Designing a nanobody against a ChrR-like cupin protein

The target is a ChrR-like cupin domain-containing protein from Pseudomonadota. Its site combines several loops with neighbouring strands.

Target sequence: MNEMFKAADNAVALKMPLGESLMLKSREIPWQSSDAPGFWVKPLIEDDHQGIRTWLMKVDAGAFSDMHGHSEYEQIYVLEGAFYDQDHEYGPGDFIVRAPGALHTAGSKEGAVVLLFYSPAPTGD

Starting nanobody: QLQLVESGGGLVQAGGSMRLSCAASGSIIDYHYGWHRQAPGKQRELVAAILYENTHYDDSVKGRFTISRDNTKNTVYLQMNSLKVEDTAVYYCARQDGGPAGRAYWGQGTQVTVSS

Structure prediction before any mutation:
Amino acid sequence: MNEMFKAADNAVALKMPLGESLMLKSREIPWQSSDAPGFWVKPLIEDDHQGIRTWLMKVDAGAFSDMHGHSEYEQIYVLEGAFYDQDHEYGPGDFIVRAPGALHTAGSKEGAVVLLFYSPAPTGD
Amino acid sequence: QLQLVESGGGLVQAGGSMRLSCAASGSIIDYHYGWHRQAPGKQRELVAAILYENTHYDDSVKGRFTISRDNTKNTVYLQMNSLKVEDTAVYYCARQDGGPAGRAYWGQGTQVTVSS
Repeated sequence: MNEMFKAADNAVALKMPLGESLMLKSREIPWQSSDAPGFWVKPLIEDDHQGIRTWLMKVDAGAFSDMHGHSEYEQIYVLEGAFYDQDHEYGPGDFIVRAPGALHTAGSKEGAVVLLFYSPAPTGD
Repeated sequence: QLQLVESGGGLVQAGGSMRLSCAASGSIIDYHYGWHRQAPGKQRELVAAILYENTHYDDSVKGRFTISRDNTKNTVYLQMNSLKVEDTAVYYCARQDGGPAGRAYWGQGTQVTVSS
């Protein structure tokens, strides 16, 4: 077994490839705690140079994050359970995109797993 | 490492005004900032948030509190007017990156006490 699969905190996240295809077995990566109680992450891609992050996020039953926003586009695909914001509840197969700066809540009544994709906002040009 | 330092708290009579400041050790332009508060025996709660032109206020403070920022001074403000005894709390400045699962940075807090 590769030693990188034993690291709980950041050993396995990919960078954007230059000319090849990469793969990662996300089920072999442990969930990492976040600063928000009840929100756990698996970084799949962390590429600070490109401004691109792709994460799995697990939301414990009853977890809630109050109104917030981010400077990136945020894309969310629901894999399991139900995930809500201030306007809607989303189930498996639902997709959300949030513009840079759009404020929103986040939570789950019974628990959820989602795929998150963050990408930089276009520069003004 | 990002440092956030709150100031401006203290004692004020009900009906009074106070402005809190949050000085960041780096640029604030592209980052979500919020003011949170924690009253004795209660959970920390979001009071106000700002990112770009978008603001949000908890219902209990709408019309009384205004969040703002000065990007040249890397400072986020909370103007609190018409203060009530229930506004008594420790107020914290926070930066939240990348949604709820992203990294959060917290200041150490400043006490606001509203006397009747």

All structures and outcomes here are computed, not measured. Numbering runs sequentially along each chain, without an antibody scheme.

Initially, the binder's CDR2 loop rests on target residues around His70 and Gly101, while CDR3 reaches target Asp35 and Trp55. Each mutant alters the working design, the best binder so far, and is discarded unless it improves on it.

Problem. In CDR3, Gly98 hydrogen-bonds to target Tyr118, and Ala101 touches target Trp55 and Met57. Is predicted binding enhanced by G98D with A101P?

Solution. Yes, enhanced, and both are kept. Binder Asp98 hydrogen-bonds to target Ser71, despite the nearby negative Glu72, and binder Pro101 meets target Ala36 and Phe39. New bonds and a stiffer loop may both contribute.

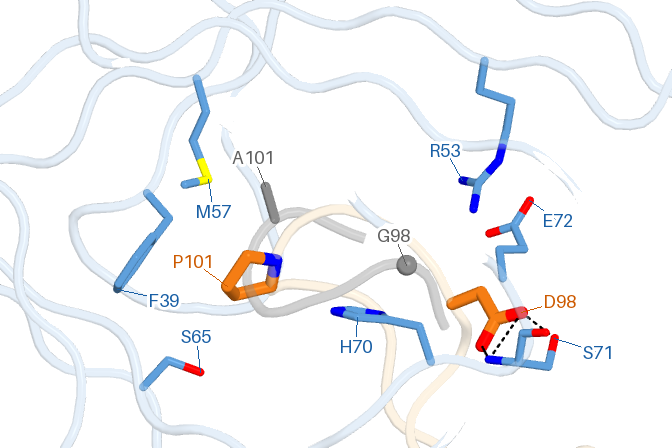
G98D and A101P, old side chains gray and new orange, with target residues including Phe39 and Ser71 in blue. Throughout, dashed lines are the polar contacts of just the one model drawn; the description keeps to bonds found in a majority of the models.

Problem. Binder Asp30 (CDR1) grazes target Ser71. In CDR3, Gly99 hydrogen-bonds to target His70, and Pro100 contacts target Val41, Trp55, Leu116 and Tyr118. Is modelled binding impaired by D30N, G99Q and P100L?

Solution. Yes, severely. No reliable binding arrangement emerges, perhaps because CDR3 changes shape.

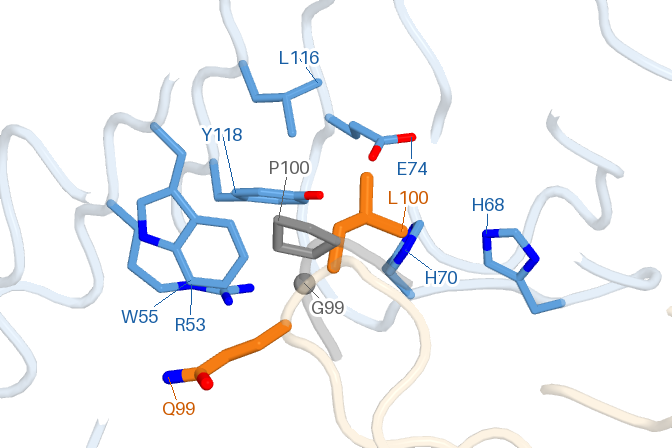
P100L and G99Q with target Trp55, His70 and Tyr118.

Problem. Binder Ile29 (CDR1) has no steady contact, while Gly99 bonds through its backbone to target His70. Would I29P with G99S help or hurt the predicted interaction?

Solution. Hurt. The binder's placement becomes uncertain, so contacts cannot explain the loss.

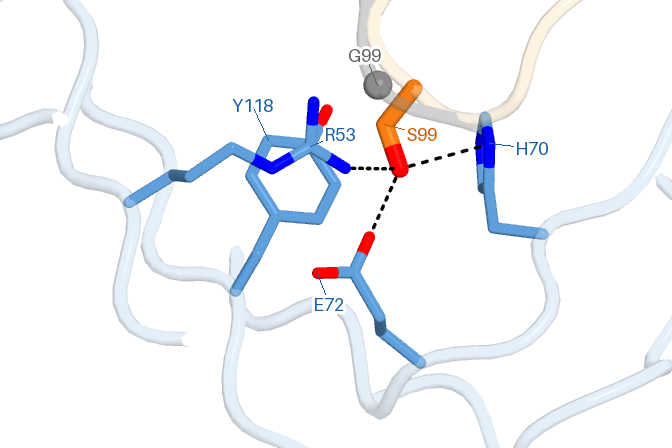
G99S with target Arg53 and His70.

Problem. In CDR2, Tyr52 lies against target Ser71, Pro100 and Gly101. The binder's own Pro100 touches the hydrophobic patch around target Trp55. Determine whether Y52S with P100E retains, exceeds or falls short of the working design's predicted binding.

Solution. It falls far short, with no dependable placement. Polar replacements probably suit these packing surfaces poorly.

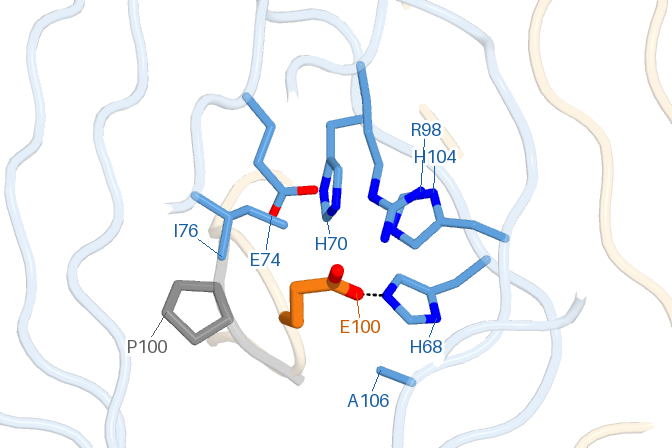
P100E with target His68, His70 and Glu74.

Problem. Binder Tyr52 covers target Pro100, while CDR3's Gln96 and Ala104 brush target His68 and Asp35, respectively. Do Y52F, Q96R and A104Y make a weaker predicted binder?

Solution. Stronger, in fact, and all are kept. Binder Phe52 preserves the packing without a hydroxyl, and Tyr104 makes no lasting contact. Binder Arg96 hydrogen-bonds to target Ser65 and lies against His68, so its reach may help, though no mutation is tested alone.

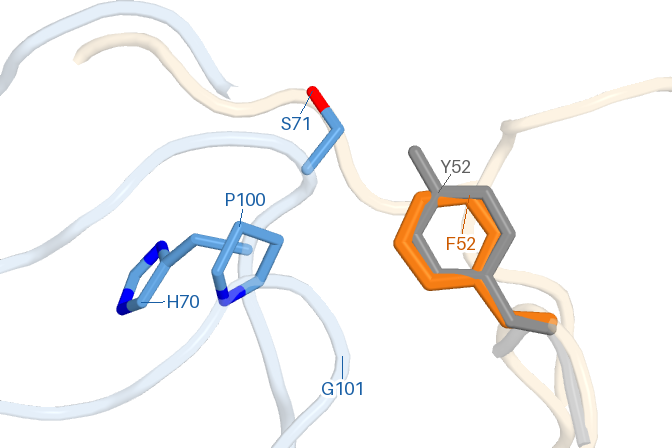
Y52F with target Ser71, Pro100 and Gly101.

Problem. Binder Leu51 (CDR2) touches target Gly69, His70 and Gly101. Binder Asp98 bonds to target Arg53 and Ser71, and binder Pro101 to the target's Ser34–Ala36 loop. Compare the L51V, D98S, P101L mutant with the working design: which is predicted to bind more tightly?

Solution. The working design. Binder Val51 loses target His70, Ser98 bonds to target Glu72 instead, and Leu101 keeps only the bond to target Ala36. Poorer loop anchoring may be responsible.

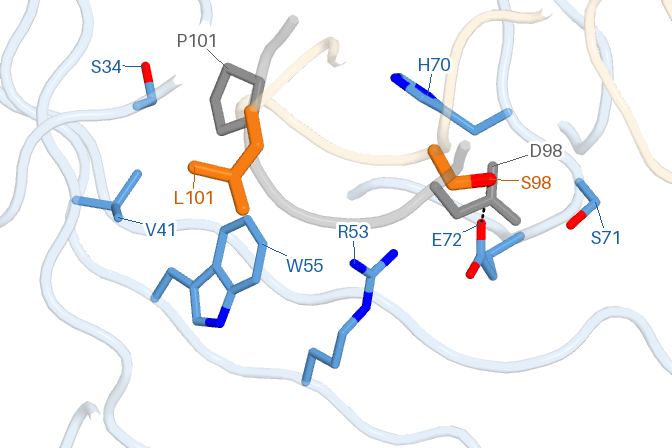
P101L and D98S with target Ser34, Trp55 and Glu72.

Problem. Binder His32 (CDR1) and Leu51 both touch target Gly69, and binder Pro101 meets target Phe39 and Val41. Is computed binding enhanced by H32N, L51N and P101N?

Solution. No, greatly diminished, with no trustworthy complex. Small polar amides probably cannot replace the lost packing.

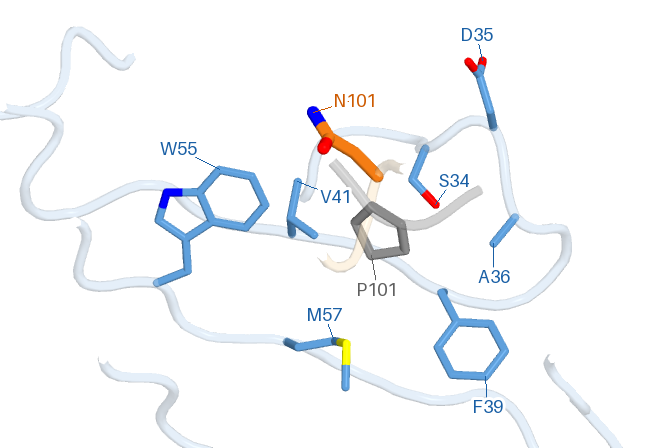
P101N with target Ser34, Phe39 and Val41.

Problem. Binder Leu51 and Phe52 cover target Gly101, while binder Arg96 bonds to target Ser65. Is predicted binding impaired by L51G, F52L and R96Y?

Solution. Yes, heavily. The binder cannot be placed reliably, possibly because CDR2 packing and CDR3 bonding suffer together.

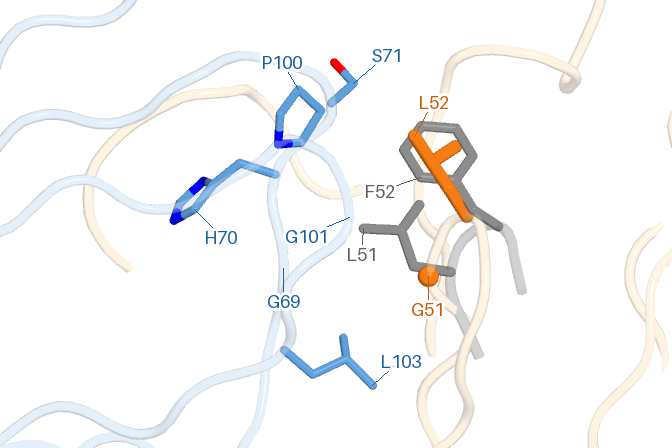
F52L and L51G with target His70, Pro100 and Gly101.

Problem. In CDR2, Asn54 bonds to target Gly101's backbone and Thr55 skims target Leu103. Binder Arg96 contacts target Ser65 and His68. Would N54D, T55S and R96Y help or hurt the modelled interaction?

Solution. Hurt, badly. No convincing arrangement appears. Losing the hydrogen-bond donors of asparagine and arginine is a plausible cause.

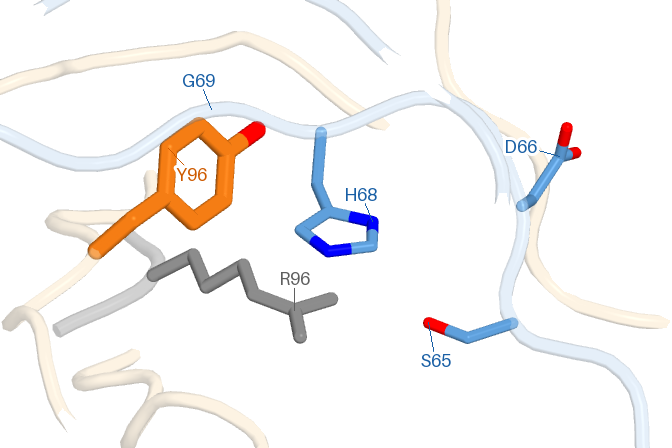
R96Y with target Ser65 and His68.

Problem. Binder His32 rests on target His68 and Gly69, His56 (CDR2) on target Met67, and Gly99 grazes target Arg53 and Trp55. Determine whether the H32G, H56G, G99D mutant retains, exceeds or falls short of the working design's predicted binding.

Solution. It far exceeds it, and all three carry forward. The new glycines make little contact, but binder Arg96 gains hydrogen bonds to target His68 and the Asp66 backbone. Removing bulk may let it settle in. Binder Asp99 sits near the like-charged target Glu46, and binder Asp98 loses target Ser71, so contacts explain the gain only partly.

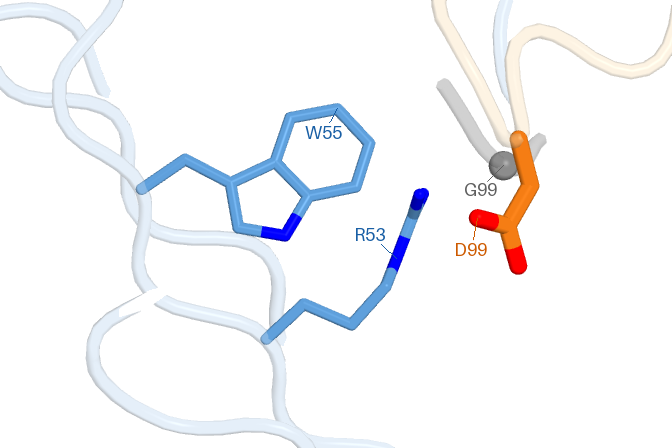
G99D with target Arg53 and Trp55.

Problem. Binder Ile28 (CDR1) lacks steady contact, Arg96 bonds to target Ser65, Asp66 and His68, and binder Asp98 touches target His70. Do I28V, R96Q and D98G weaken predicted binding?

Solution. Yes, greatly. Binder Gln96 only brushes target Met67 and His68, and binder Val28 and Gly98 hold no contact. Glutamine seems too short for arginine's bonding network.

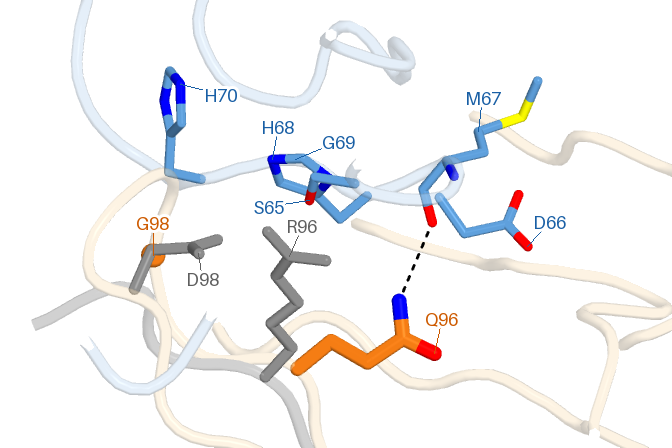
R96Q and D98G with target Ser65, His68 and His70.

Problem. Binder Leu51 and Phe52 together cover target Gly69–Ser71, Pro100 and Gly101. Which is expected to bind more tightly, the L51W, F52I mutant or the working design?

Solution. The working design, by far. Binder Trp51 adds target Leu103, but binder Ile52 loses target Ser71. Shape may matter here more than hydrophobicity alone.

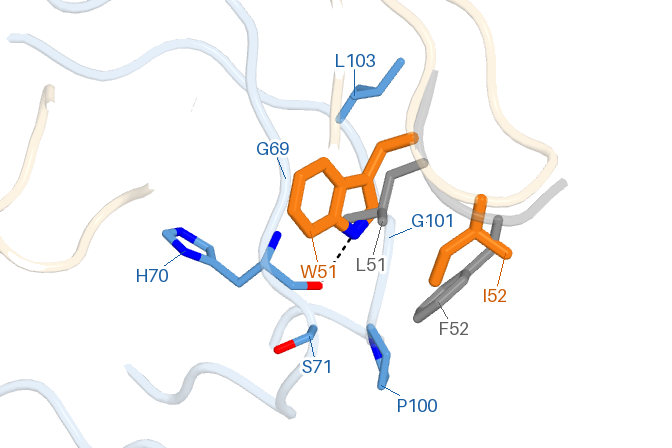
L51W and F52I with target Ser71, Gly101 and Leu103.

Problem. Binder Arg96 and Asp98 contact target His68 and His70, respectively, and CDR3's Arg103 forms a salt bridge with target Asp35. Is predicted binding enhanced by R96Q, D98F and R103E?

Solution. No, sharply diminished, leaving the placement unresolved. Glutamate may repel target Asp35, compounding the loss of the arginines' bonds.

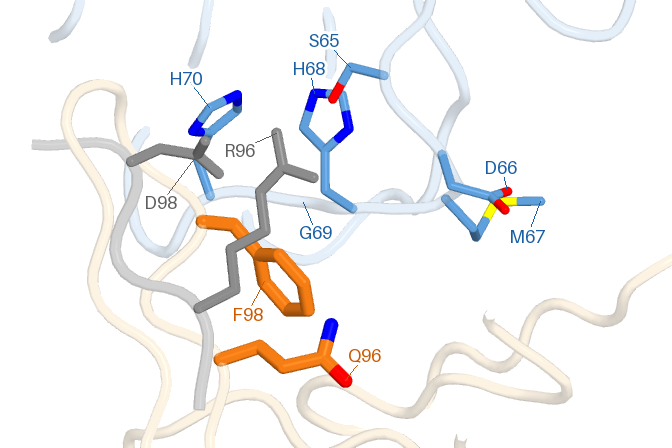
D98F and R96Q with target Ser65, His68 and His70.

Problem. Binder Phe52 and Asn54 hold target Gly101, while binder Pro101 bonds to target Ser34–Ala36. Is computed binding impaired by F52K, N54Y and P101G?

Solution. Yes, severely, and no credible complex results. Disturbed CDR2 packing and a floppier CDR3 could each contribute.

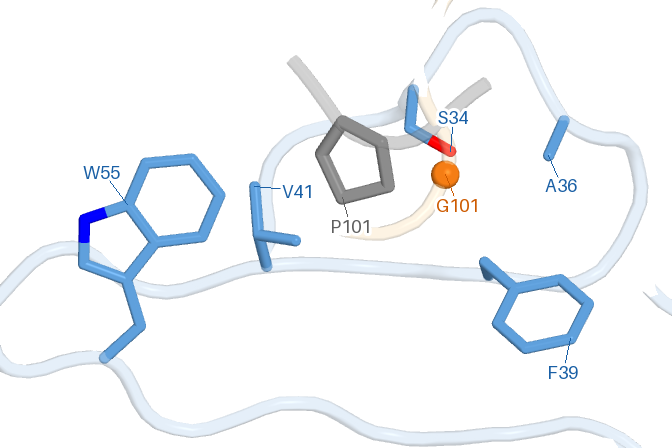
P101G with target Ser34, Ala36 and Trp55.

Problem. Binder Asp99 lies near target Glu46, while binder Pro101 and Arg103 engage the loop around target Asp35. Would D99S, P101L and R103K help or hurt the predicted interaction?

Solution. Hurt. All three new residues touch the target only lightly. Losing the backbone bonds and salt bridge apparently outweighs any relief from charge repulsion.

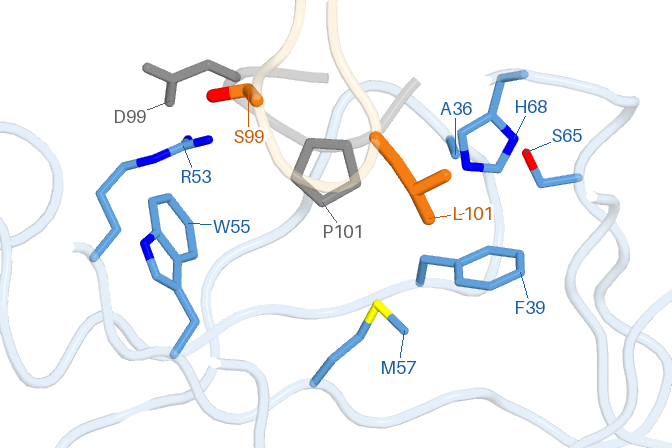
P101L and D99S with target Ala36, Arg53 and Trp55.

Problem. Binder Leu51 contacts target Gly69, His70 and Gly101, while binder Gly56 skims target Met67 and Leu103. Determine whether L51Y with G56V retains, exceeds or falls short of the working design's modelled binding.

Solution. It falls far short. Binder Tyr51 adds a bond to target Ser71's backbone, and binder Val56 presses on target Met67 and Leu103. These gains do not explain the loss, though extra bulk may shift the binder.

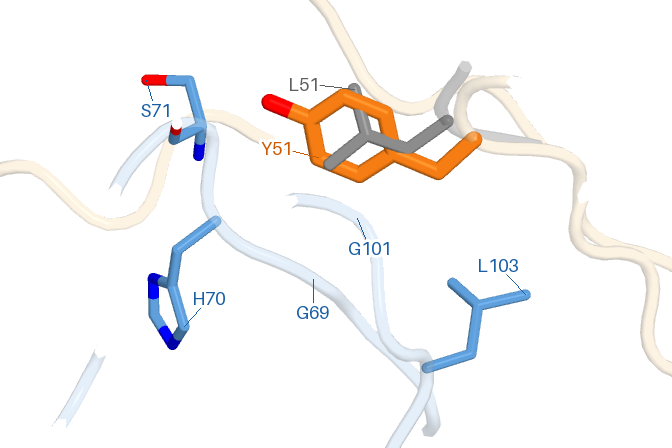
L51Y with target Ser71, Gly101 and Leu103.

Problem. Binder Asp98 touches target His70, Asp99 neighbours target Glu46, and Pro101 grips target Ser34–Ala36. Do D98G, D99G and P101A make a weaker predicted binder?

Solution. Yes, much weaker. Binder Gly99 bonds to target His70, but binder Gly98 and Ala101 make only glancing contact. CDR3 probably becomes too flexible.

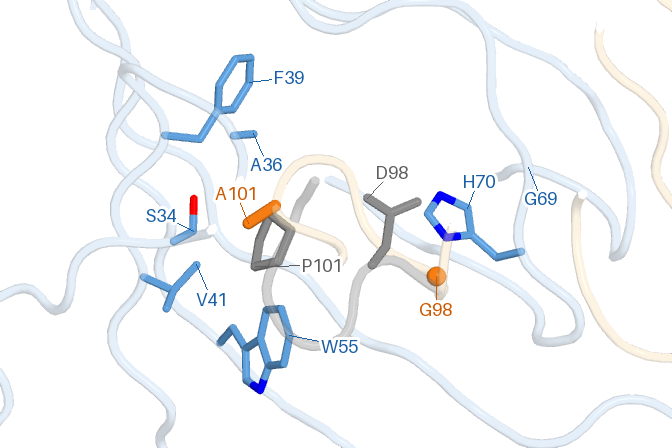
P101A and D98G with target Ser34, Ala36 and His70.

Problem. Binder Phe52 covers target Ser71 and Pro100, binder Gly56 grazes target Met67, and binder Pro101 contacts target Ser34, Val41 and Trp55. Compare the F52L, G56H, P101A mutant with the working design: which is predicted to bind more tightly?

Solution. The working design, by a wide margin. Binder His56 rests on target Met67, but binder Leu52 loses target Ser71. Binder Ala101 keeps backbone bonds to target Ser34 and Ala36 without proline's packing. Losing the two rings plausibly costs fit.

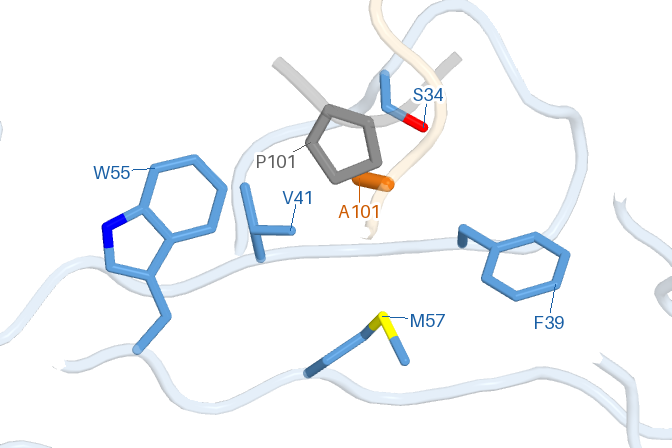
P101A with target Ser34, Val41 and Trp55.

The best design overall carries H32G, Y52F, H56G, Q96R, G98D, G99D, A101P and A104Y. It is predicted to bind far better than the starting nanobody, with a confidently modelled interface.

Final sequence: QLQLVESGGGLVQAGGSMRLSCAASGSIIDYGYGWHRQAPGKQRELVAAILFENTGYDDSVKGRFTISRDNTKNTVYLQMNSLKVEDTAVYYCARRDDDPPGRYYWGQGTQVTVSS

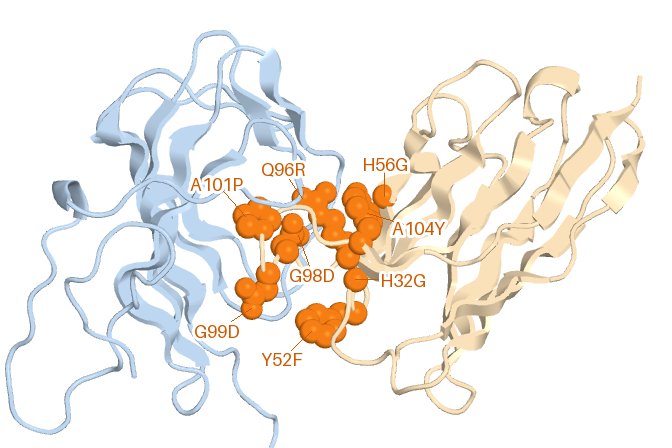
The final complex, target pale blue and binder pale orange, with side chains changed from the start as orange spheres.

In CDR2, the predictions favor medium-sized, hydrophobic Leu51, an aromatic ring at 52 and hydrogen-bonding Asn54 against the target loops around His70 and Gly101. In CDR3, they favor Arg96 reaching target Ser65, Asp66 and His68, and binder Asp98 beside target His70. They also favor rigid binder prolines at 100 and 101 against the target's Ser34 loop, and binder Arg103 paired with target Asp35.

Because mutations come in groups, each preference is an inference. Together, the predictions favor keeping binder positions 32 and 56 small, and avoiding large aromatics at 51, polar replacements for the packing residues, loss of either contacting arginine, and a CDR3 stripped of its prolines.